Client: What are we starting from, and how does it sit?

Consultant: The target is a stress responsive protein from Bacteroidota, possibly one domain of it, and the binder is a nanobody.

Client: These are the sequences, numbered sequentially rather than by an antibody scheme.

Target: MIKHIVMMRLVELDIREKESQRRLIKEKLEALQGVVPSLISMEVGLNTSDRDVAFDLVLVSTFKDEAGLEAYRLHPEHVLVLNFLRSLVKETAVTDYYLD

Starting nanobody: QVQLVESGGGSVQPGGSLRLSCVVSGYILSNATMGWFRQVPGKGLEWVSGIRRRTGTTYYADSVKGRFTISQDNAKNTVYLQMNSLKPEDTAMYYCAALEEYQYIFLGQAYWGKGTQVTVSS

Predicted complex (target, then binder):
């Protein structure tokens, strides 16, 4: 099993717009489960910290192996979500690791 | 402008071989992942194989392991899929795809070809 974790920082938005967009991002990403065959689980967490170093949201996803992760990354349904994110996300940080 | 053009499809008998090519025109980042998907009409896309351009690391779906080999020739900007021991269930439209990983500013860019038909029948 492999974990794929992506933290995202959004572009400058007012408080209401940021909250609306974060929830929409969560819905779009979590909807990929059951649609992308290799995606075992997808959870999107919305940041609650007021610390300046905190990112705005995080996805935590699970795959059988790296082949499953690569299949997900290239999948057209995932690419549609990337296209939606393109105007909203200014920074990402990625960590992938094996579960034993 | 980046374009992916597949070729090498055709008809073959069960047990036969075909080699697909995907030529990339234009510039694509060296950290991109290239891959192949296939689709039977009226069914969803099935991922087949992938290769990381920079490292040459290869990945395969379980349904094709041991029969298909993905490779690249970066001097020709081309990715290949060698398909051996072909079965009727390998019949599909085969699509080449690429996803760049230069994404921290604007997320990665994805590209798709128009596909090449592979038909395996007696």
């Amino acid at each position: 099993m492999i974990k794929h974790i992506v933290m995202m920082r959004l572009v400058e938005l007012d408080i209401r717009e940021k909250e609306s967009q974060r929830r929409l991002i969560k819905e779009k990403l979590e909807a990929l489960q059951g649609v992308v065959p290799s995606l075992i689980s997808m959870e999107v967490g919305l940041n609650t910290s007021d610390r300046d170093v905190a990112f705005d949201l995080v996805l935590v996803s699970t795959f059988k192996d790296e082949a499953g992760l690569e299949a997900y990354r290239l999948h057209p349904e995932h690419v549609l979500v990337l296209n939606f994110l393109r105007s909203l996300v200014k920074e990402t940080a990625v960590t992938d690791y094996y579960l034993d | 402008q980046v374009q992916l053009v597949e070729s090498g499809g055709g008809s073959v008998q069960p047990g036969g071989s075909l080699r697909l090519s995907c030529v990339v025109s234009g510039y694509i980042l060296s950290n991109a992942t290239m891959g192949w998907f296939r689709q039977v009409p009226g069914k969803g896309l099935e991922w087949v194989s992938g290769i990381r351009r920079r490292t040459g690391t290869t990945y395969y779906a379980d349904s094709v392991k041991g029969r298909f080999t993905i490779s690249q020739d970066n001097a020709k900007n081309t990715v290949y899929l060698q398909m051996n021991s072909l079965k009727p269930e390998d019949t599909a439209m085969y699509y080449c795809a690429a996803l760049e990983e230069y994404q921290y500013i604007f997320l990665g860019q994805a590209y798709w070809g128009k596909g090449t038909q592979v038909t395996v029948s007696s």

Consultant: Every structure and binding effect here is a computational judgment of a predicted interface, not a measurement. The nanobody lies against a mostly helical surface. Its framework residues F37, L45, W47 and W112 cover target A67, A71 and L74 to P76. Binder R52 and E101 form salt bridges with target E70 and R73, while CDR3 extends to target L85, R86 and V89.

Client: Binder Y59, in CDR2, rests on target E66, A67 and E70, hydrogen-bonding to E66. In CDR3, I105 grazes target V89 and K90, and G108's backbone bonds to target R86. Y59→N + I105→L + G108→A would impair recognition. True?

Consultant: True, recognition is predicted to suffer. N59 bonds to target E70 but leaves E66, L105 has no stable contact, and A108 keeps the backbone bond. Losing the ring's broad coverage may be the cost.

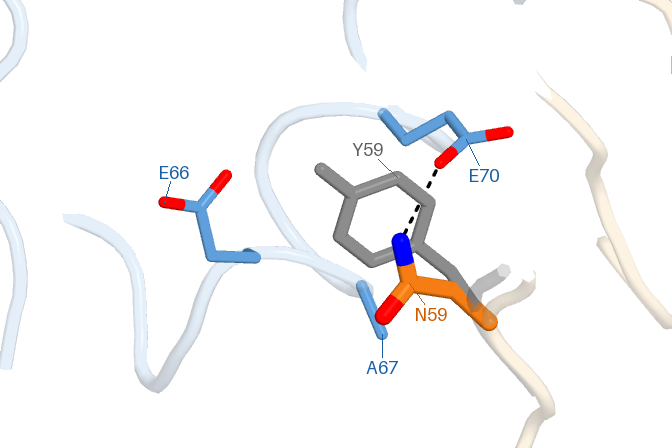
Y59→N near target E66, A67 and E70, with the old side chain gray, the new one orange and target residues blue. Dashes in these pictures mark polar contacts in a single prediction; only those that persist from model to model count as bonds in the text.

Client: Binder G35, in CDR1, brushes target L74, and CDR3's L99 sits against target R73 and L74. If built, would G35→V + L99→P beat the parent?

Consultant: Probably not; it is predicted to fall far short, with no reliable placement on the target. Proline may distort the loop's base, or valine may crowd it.

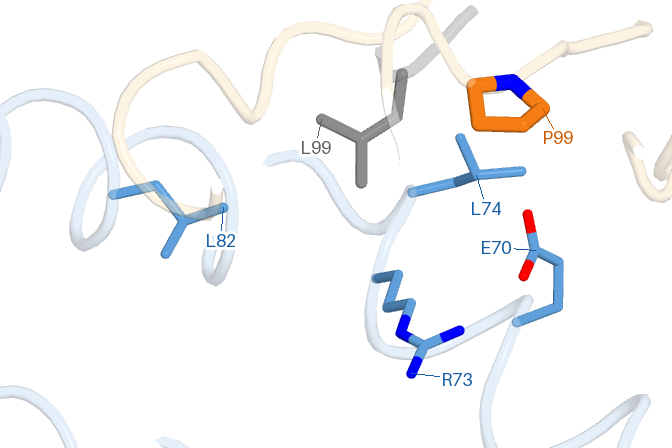
L99→P near target E70, R73, L74 and L82.

Client: Binder L107 lies on target L85 and V89, its backbone bonding to R86. Together with the Y59 and L99 contacts, that is three sites. Would Y59→N + L99→A + L107→D hurt binding?

Consultant: Yes, it's predicted to hurt badly, leaving no dependable pose. All three lose nonpolar surface, and aspartate probably suits that greasy patch poorly.

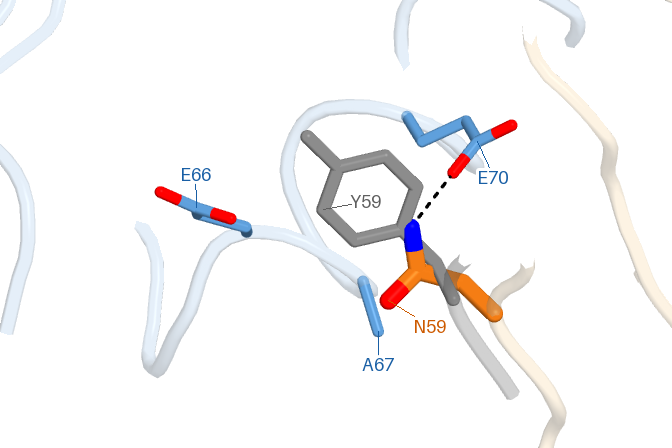
Y59→N near target E66, A67 and E70.

Client: Binder E101 packs and pairs with target R73, F106 skims target R86, and Y59 still covers target E66, A67 and E70. Does Y59→L + E101→Y + F106→S improve or spoil binding?

Consultant: It tends to spoil it, by prediction. L59 keeps the packing without the hydrogen bond, and S106 finds no steady partner. Y101 trades the salt bridge for a hydrogen bond, and binder T33 loses its bond to target R73. Weaker polar pairing could explain it.

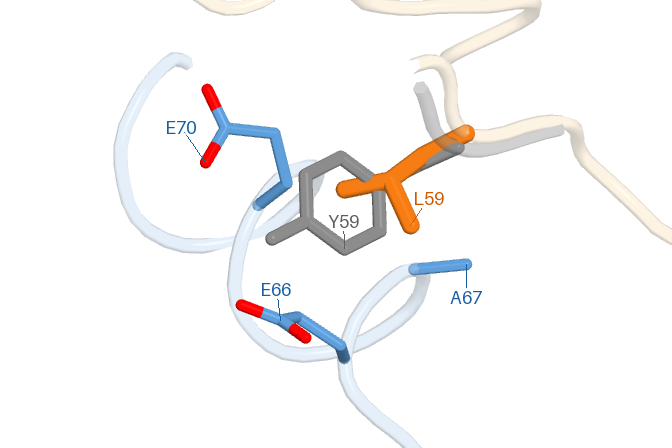
Y59→L near target E66, A67 and E70.

Client: With L99 on target R73 and L74, and F106 just reaching R86, L99→F + F106→I would impair recognition. True?

Consultant: True, severely: the prediction settles on no convincing pose. An aromatic ring may be too bulky at 99.

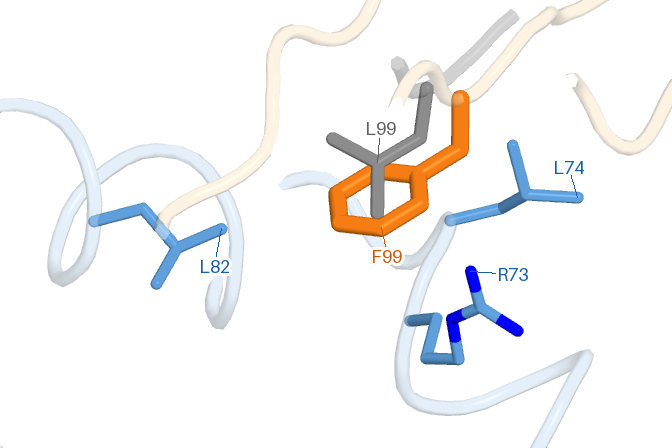
L99→F near target R73, L74 and L82.

Client: CDR3's A110 rests on target V79, while F106 makes that faint R86 contact. Would an F106→L + A110→G variant outdo the parent?

Consultant: Most likely, yes; it is predicted better and becomes the parent. L106 reaches target V6 and T92, G110 eases off V79, and binder L99 shifts from target L74 to L82. Smaller side chains may let the loop settle differently.

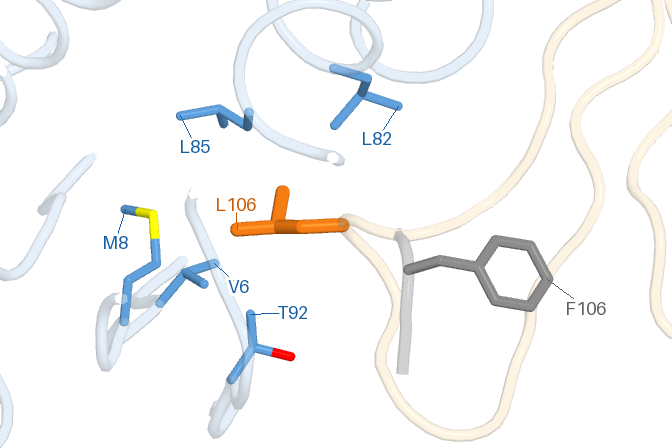
F106→L near target V6, M8, L82, L85 and T92, with the old binder laid onto the new pose.

Client: In this parent's CDR3, A98 grazes target L74, L107 leans on R86, and Q109 brushes N83 and R86. Would A98→W + L107→Q + Q109→Y hurt?

Consultant: Yes, heavily, the predictions say. Q107 meets target L82, and Q107 and Y109 both bond to R86, but G108's bond there disappears. W98 has no stable target contact, and its bulk may disturb the loop's base.

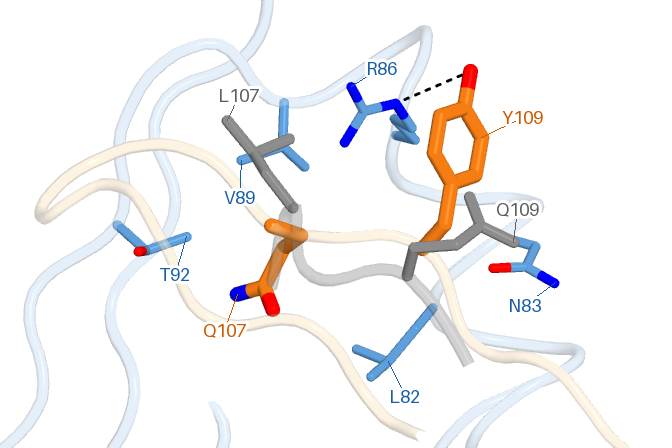
L107→Q + Q109→Y near target L82, N83, R86, V89 and T92.

Client: Y59 packs on target E66, A67 and E70, and L107 on R86. Does Y59→D + L107→V help or spoil binding?

Consultant: It is predicted to spoil it greatly. V107 adds target V89, but D59 retains only A67. Aspartate near two target glutamates probably adds repulsion to the lost packing.

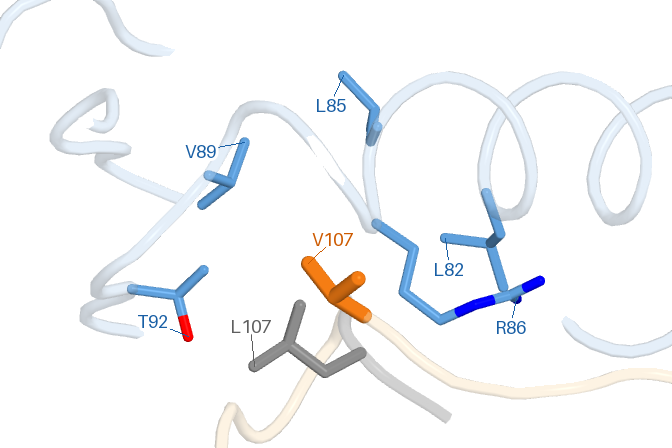
L107→V near target L82, L85, R86, V89 and T92.

Client: L99 now touches target R73 and L82, and CDR3's Y104 skims target E91 and T92. L99→W + Y104→L would impair recognition. True?

Consultant: True; the predicted loss is large, with no trustworthy pose. Smaller, larger and rigid replacements at 99 have all coincided with this, suggesting a close fit for leucine, though none comes alone.

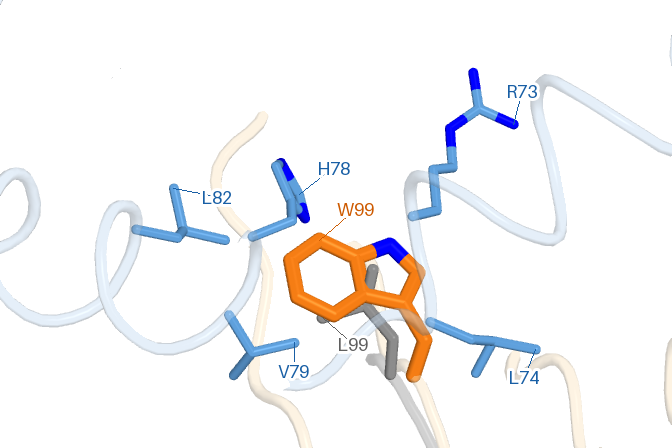
L99→W near target R73, L74, H78, V79 and L82.

Client: E101 pairs with target R73, G108's backbone bonds to R86, and G110 grazes V79. Would E101→Q + G108→L + G110→A beat the parent?

Consultant: Probably not; it is expected to trail by far. L108 and A110 pack on target L82 and V79, but Q101 only hydrogen-bonds to R73, and T33's bond there goes too. The new packing seemingly cannot replace the charge pair.

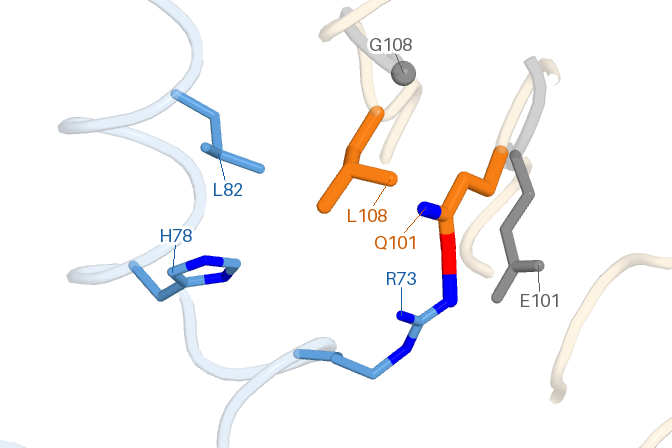
G108→L + E101→Q near target R73, H78 and L82.

Client: CDR2's R52 pairs with target E70 but sits near the like-charged R73. I105 brushes target T92, and L107 leans on R86. Would R52→K + I105→S + L107→W hurt?

Consultant: No, likely no real effect on predicted binding, so the parent stays. K52 keeps the salt bridge, S105 has no steady contact, and W107 spreads across target V6, M8, L82, L85, R86, V89 and T92. Losses elsewhere, such as T33's bond to R73, may offset that coverage.

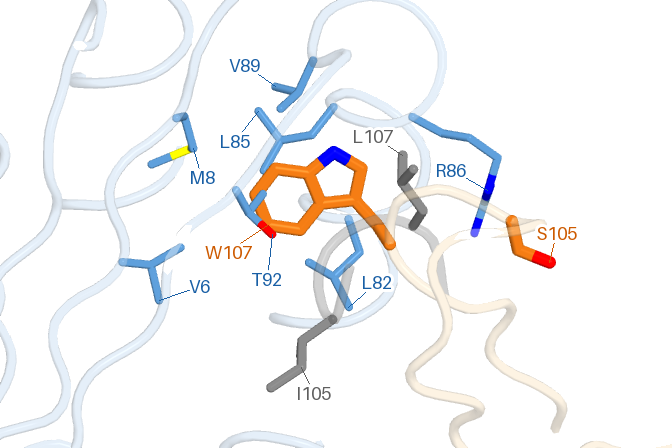
L107→W + I105→S near target V6, M8, L82, L85, R86, V89 and T92.

Client: L106 lies on target V6 and T92, while L107 and G108 engage R86. Does L106→P + L107→I + G108→P improve or spoil binding?

Consultant: It is predicted to improve it, giving a new parent. P106 runs along target V89 to T92, bonding to T92 through its backbone. I107 covers target L82, L85, R86 and V89, and P108 adds L82 while keeping the R86 bond. Prolines restrict the backbone, perhaps presenting isoleucine to the hydrophobic patch.

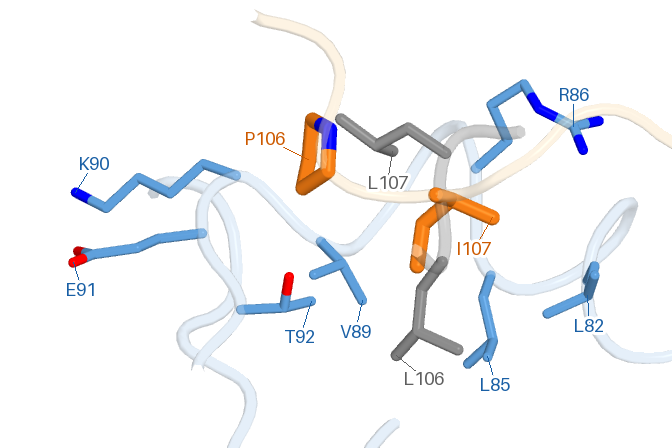
L107→I + L106→P near target L82, L85, R86, V89, K90, E91 and T92.

Client: Binder R53, in CDR2, and I105 have no stable contacts, and Q109 hydrogen-bonds to target R86. R53→L + I105→L + Q109→I would impair recognition. True?

Consultant: Not true; predicted recognition stays about steady, and the parent remains. Both leucines stay clear of the target and I109 only skims R86, so that hydrogen bond seems dispensable.

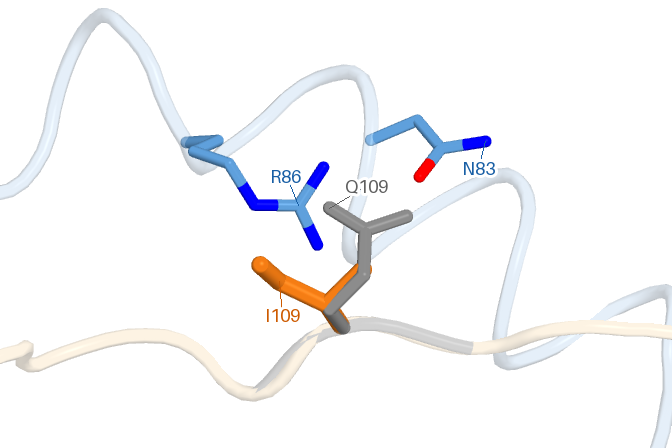
Q109→I near target N83 and R86.

Client: Y59 covers its usual patch, again bonding to target E66, and Q109 bonds to R86. Would Y59→V + Q109→A outperform the parent?

Consultant: Probably not; it is predicted far weaker. V59 reaches only target A67, A109 hardly meets R86, and T33 loses target E70 and L74. Valine is probably too short to span tyrosine's patch.

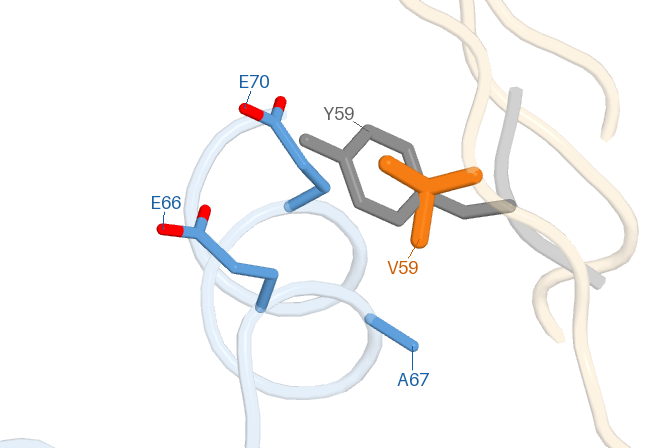
Y59→V near target E66, A67 and E70.

Client: CDR1's L29 and CDR3's E100 have no steady target contact, unlike Q109 with its R86 bond. Would L29→T + E100→D + Q109→I hurt?

Consultant: No, it should help, by prediction, and it becomes the parent. I109 now packs on target R86, while T29 and D100 stay off the target. Since Q109→I also appears in a neutral variant, the contacts don't fully explain the gain.

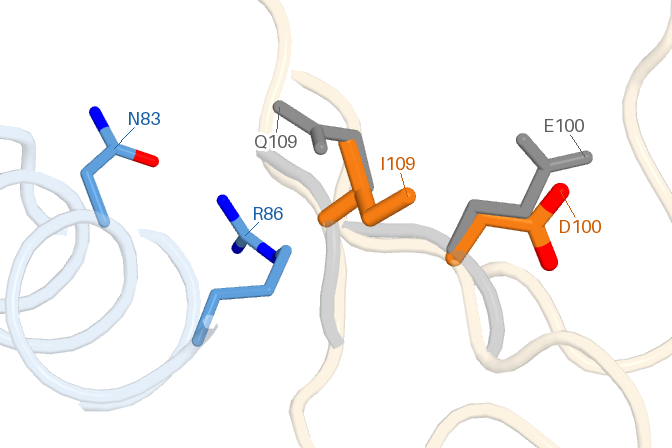
Q109→I + E100→D near target N83 and R86.

Client: A98 grazes target L74, P106 follows V89 to E91 and bonds to T92, and I107 covers L82, L85, R86 and V89. Does A98→I + P106→Q + I107→L improve or spoil binding?

Consultant: The predictions say it spoils it. I98 still only grazes L74. Q106 adds a bond to target T92 but leaves V89, L107 gives up L82 and R86, and I109 also leaves R86. The loop probably fits less snugly.

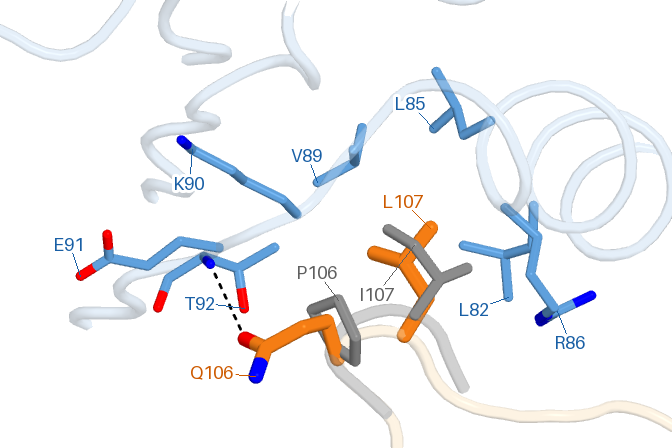
I107→L + P106→Q near target L82, L85, R86, V89, K90, E91 and T92.

Client: I107 holds that same patch, and G110 brushes target V79. I107→V + G110→N would impair recognition. True?

Consultant: True, predicted recognition drops. V107 keeps the same partners and N110 packs on V79, but I109 comes off R86. Valine may fill the patch less well, or a side chain at 110 may nudge the loop.

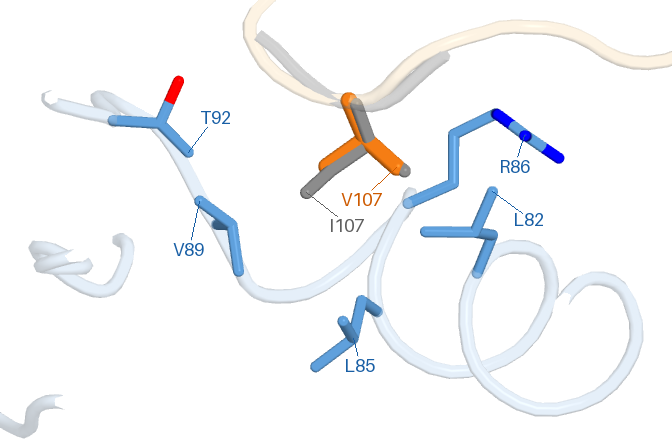
I107→V near target L82, L85, R86, V89 and T92.

Client: Which design is best overall?

Consultant: The one carrying L29→T + E100→D + F106→P + L107→I + G108→P + Q109→I + A110→G. It is predicted to bind far better than the start, with a confidently modelled interface.

Final nanobody: QVQLVESGGGSVQPGGSLRLSCVVSGYITSNATMGWFRQVPGKGLEWVSGIRRRTGTTYYADSVKGRFTISQDNAKNTVYLQMNSLKPEDTAMYYCAALDEYQYIPIPIGYWGKGTQVTVSS

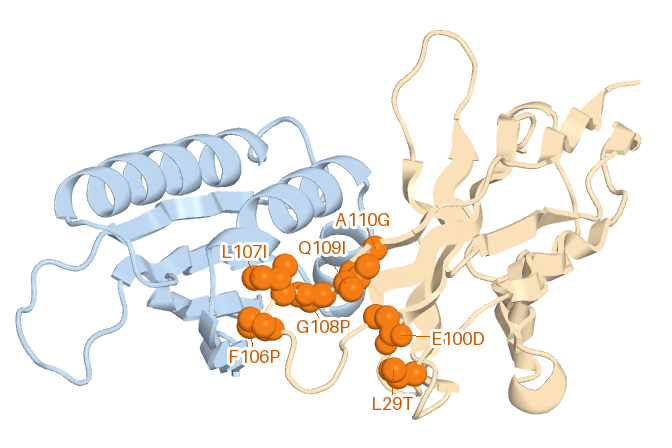
The whole final complex, target pale blue and binder pale orange, with side chains that differ from the start as orange spheres.

Client: What does this target want from a binder?

Consultant: Mutations always come in groups here, so single-position preferences are inferences. The predictions favor binder Y59 across target E66, A67 and E70, a positive charge at 52 for E70, and glutamate at 101 for R73, with T33 bonding to both. They retain L99 against R73 and the hydrophobic framework around target L74 and P76. In CDR3 they favor P106, I107 and P108 over target L82 to T92, with backbone bonds to R86 and T92, plus I109 on R86 and glycine at 110. They disfavor replacing L99, shrinking Y59, neutralizing E101, enlarging A98 and putting polar side chains at 107.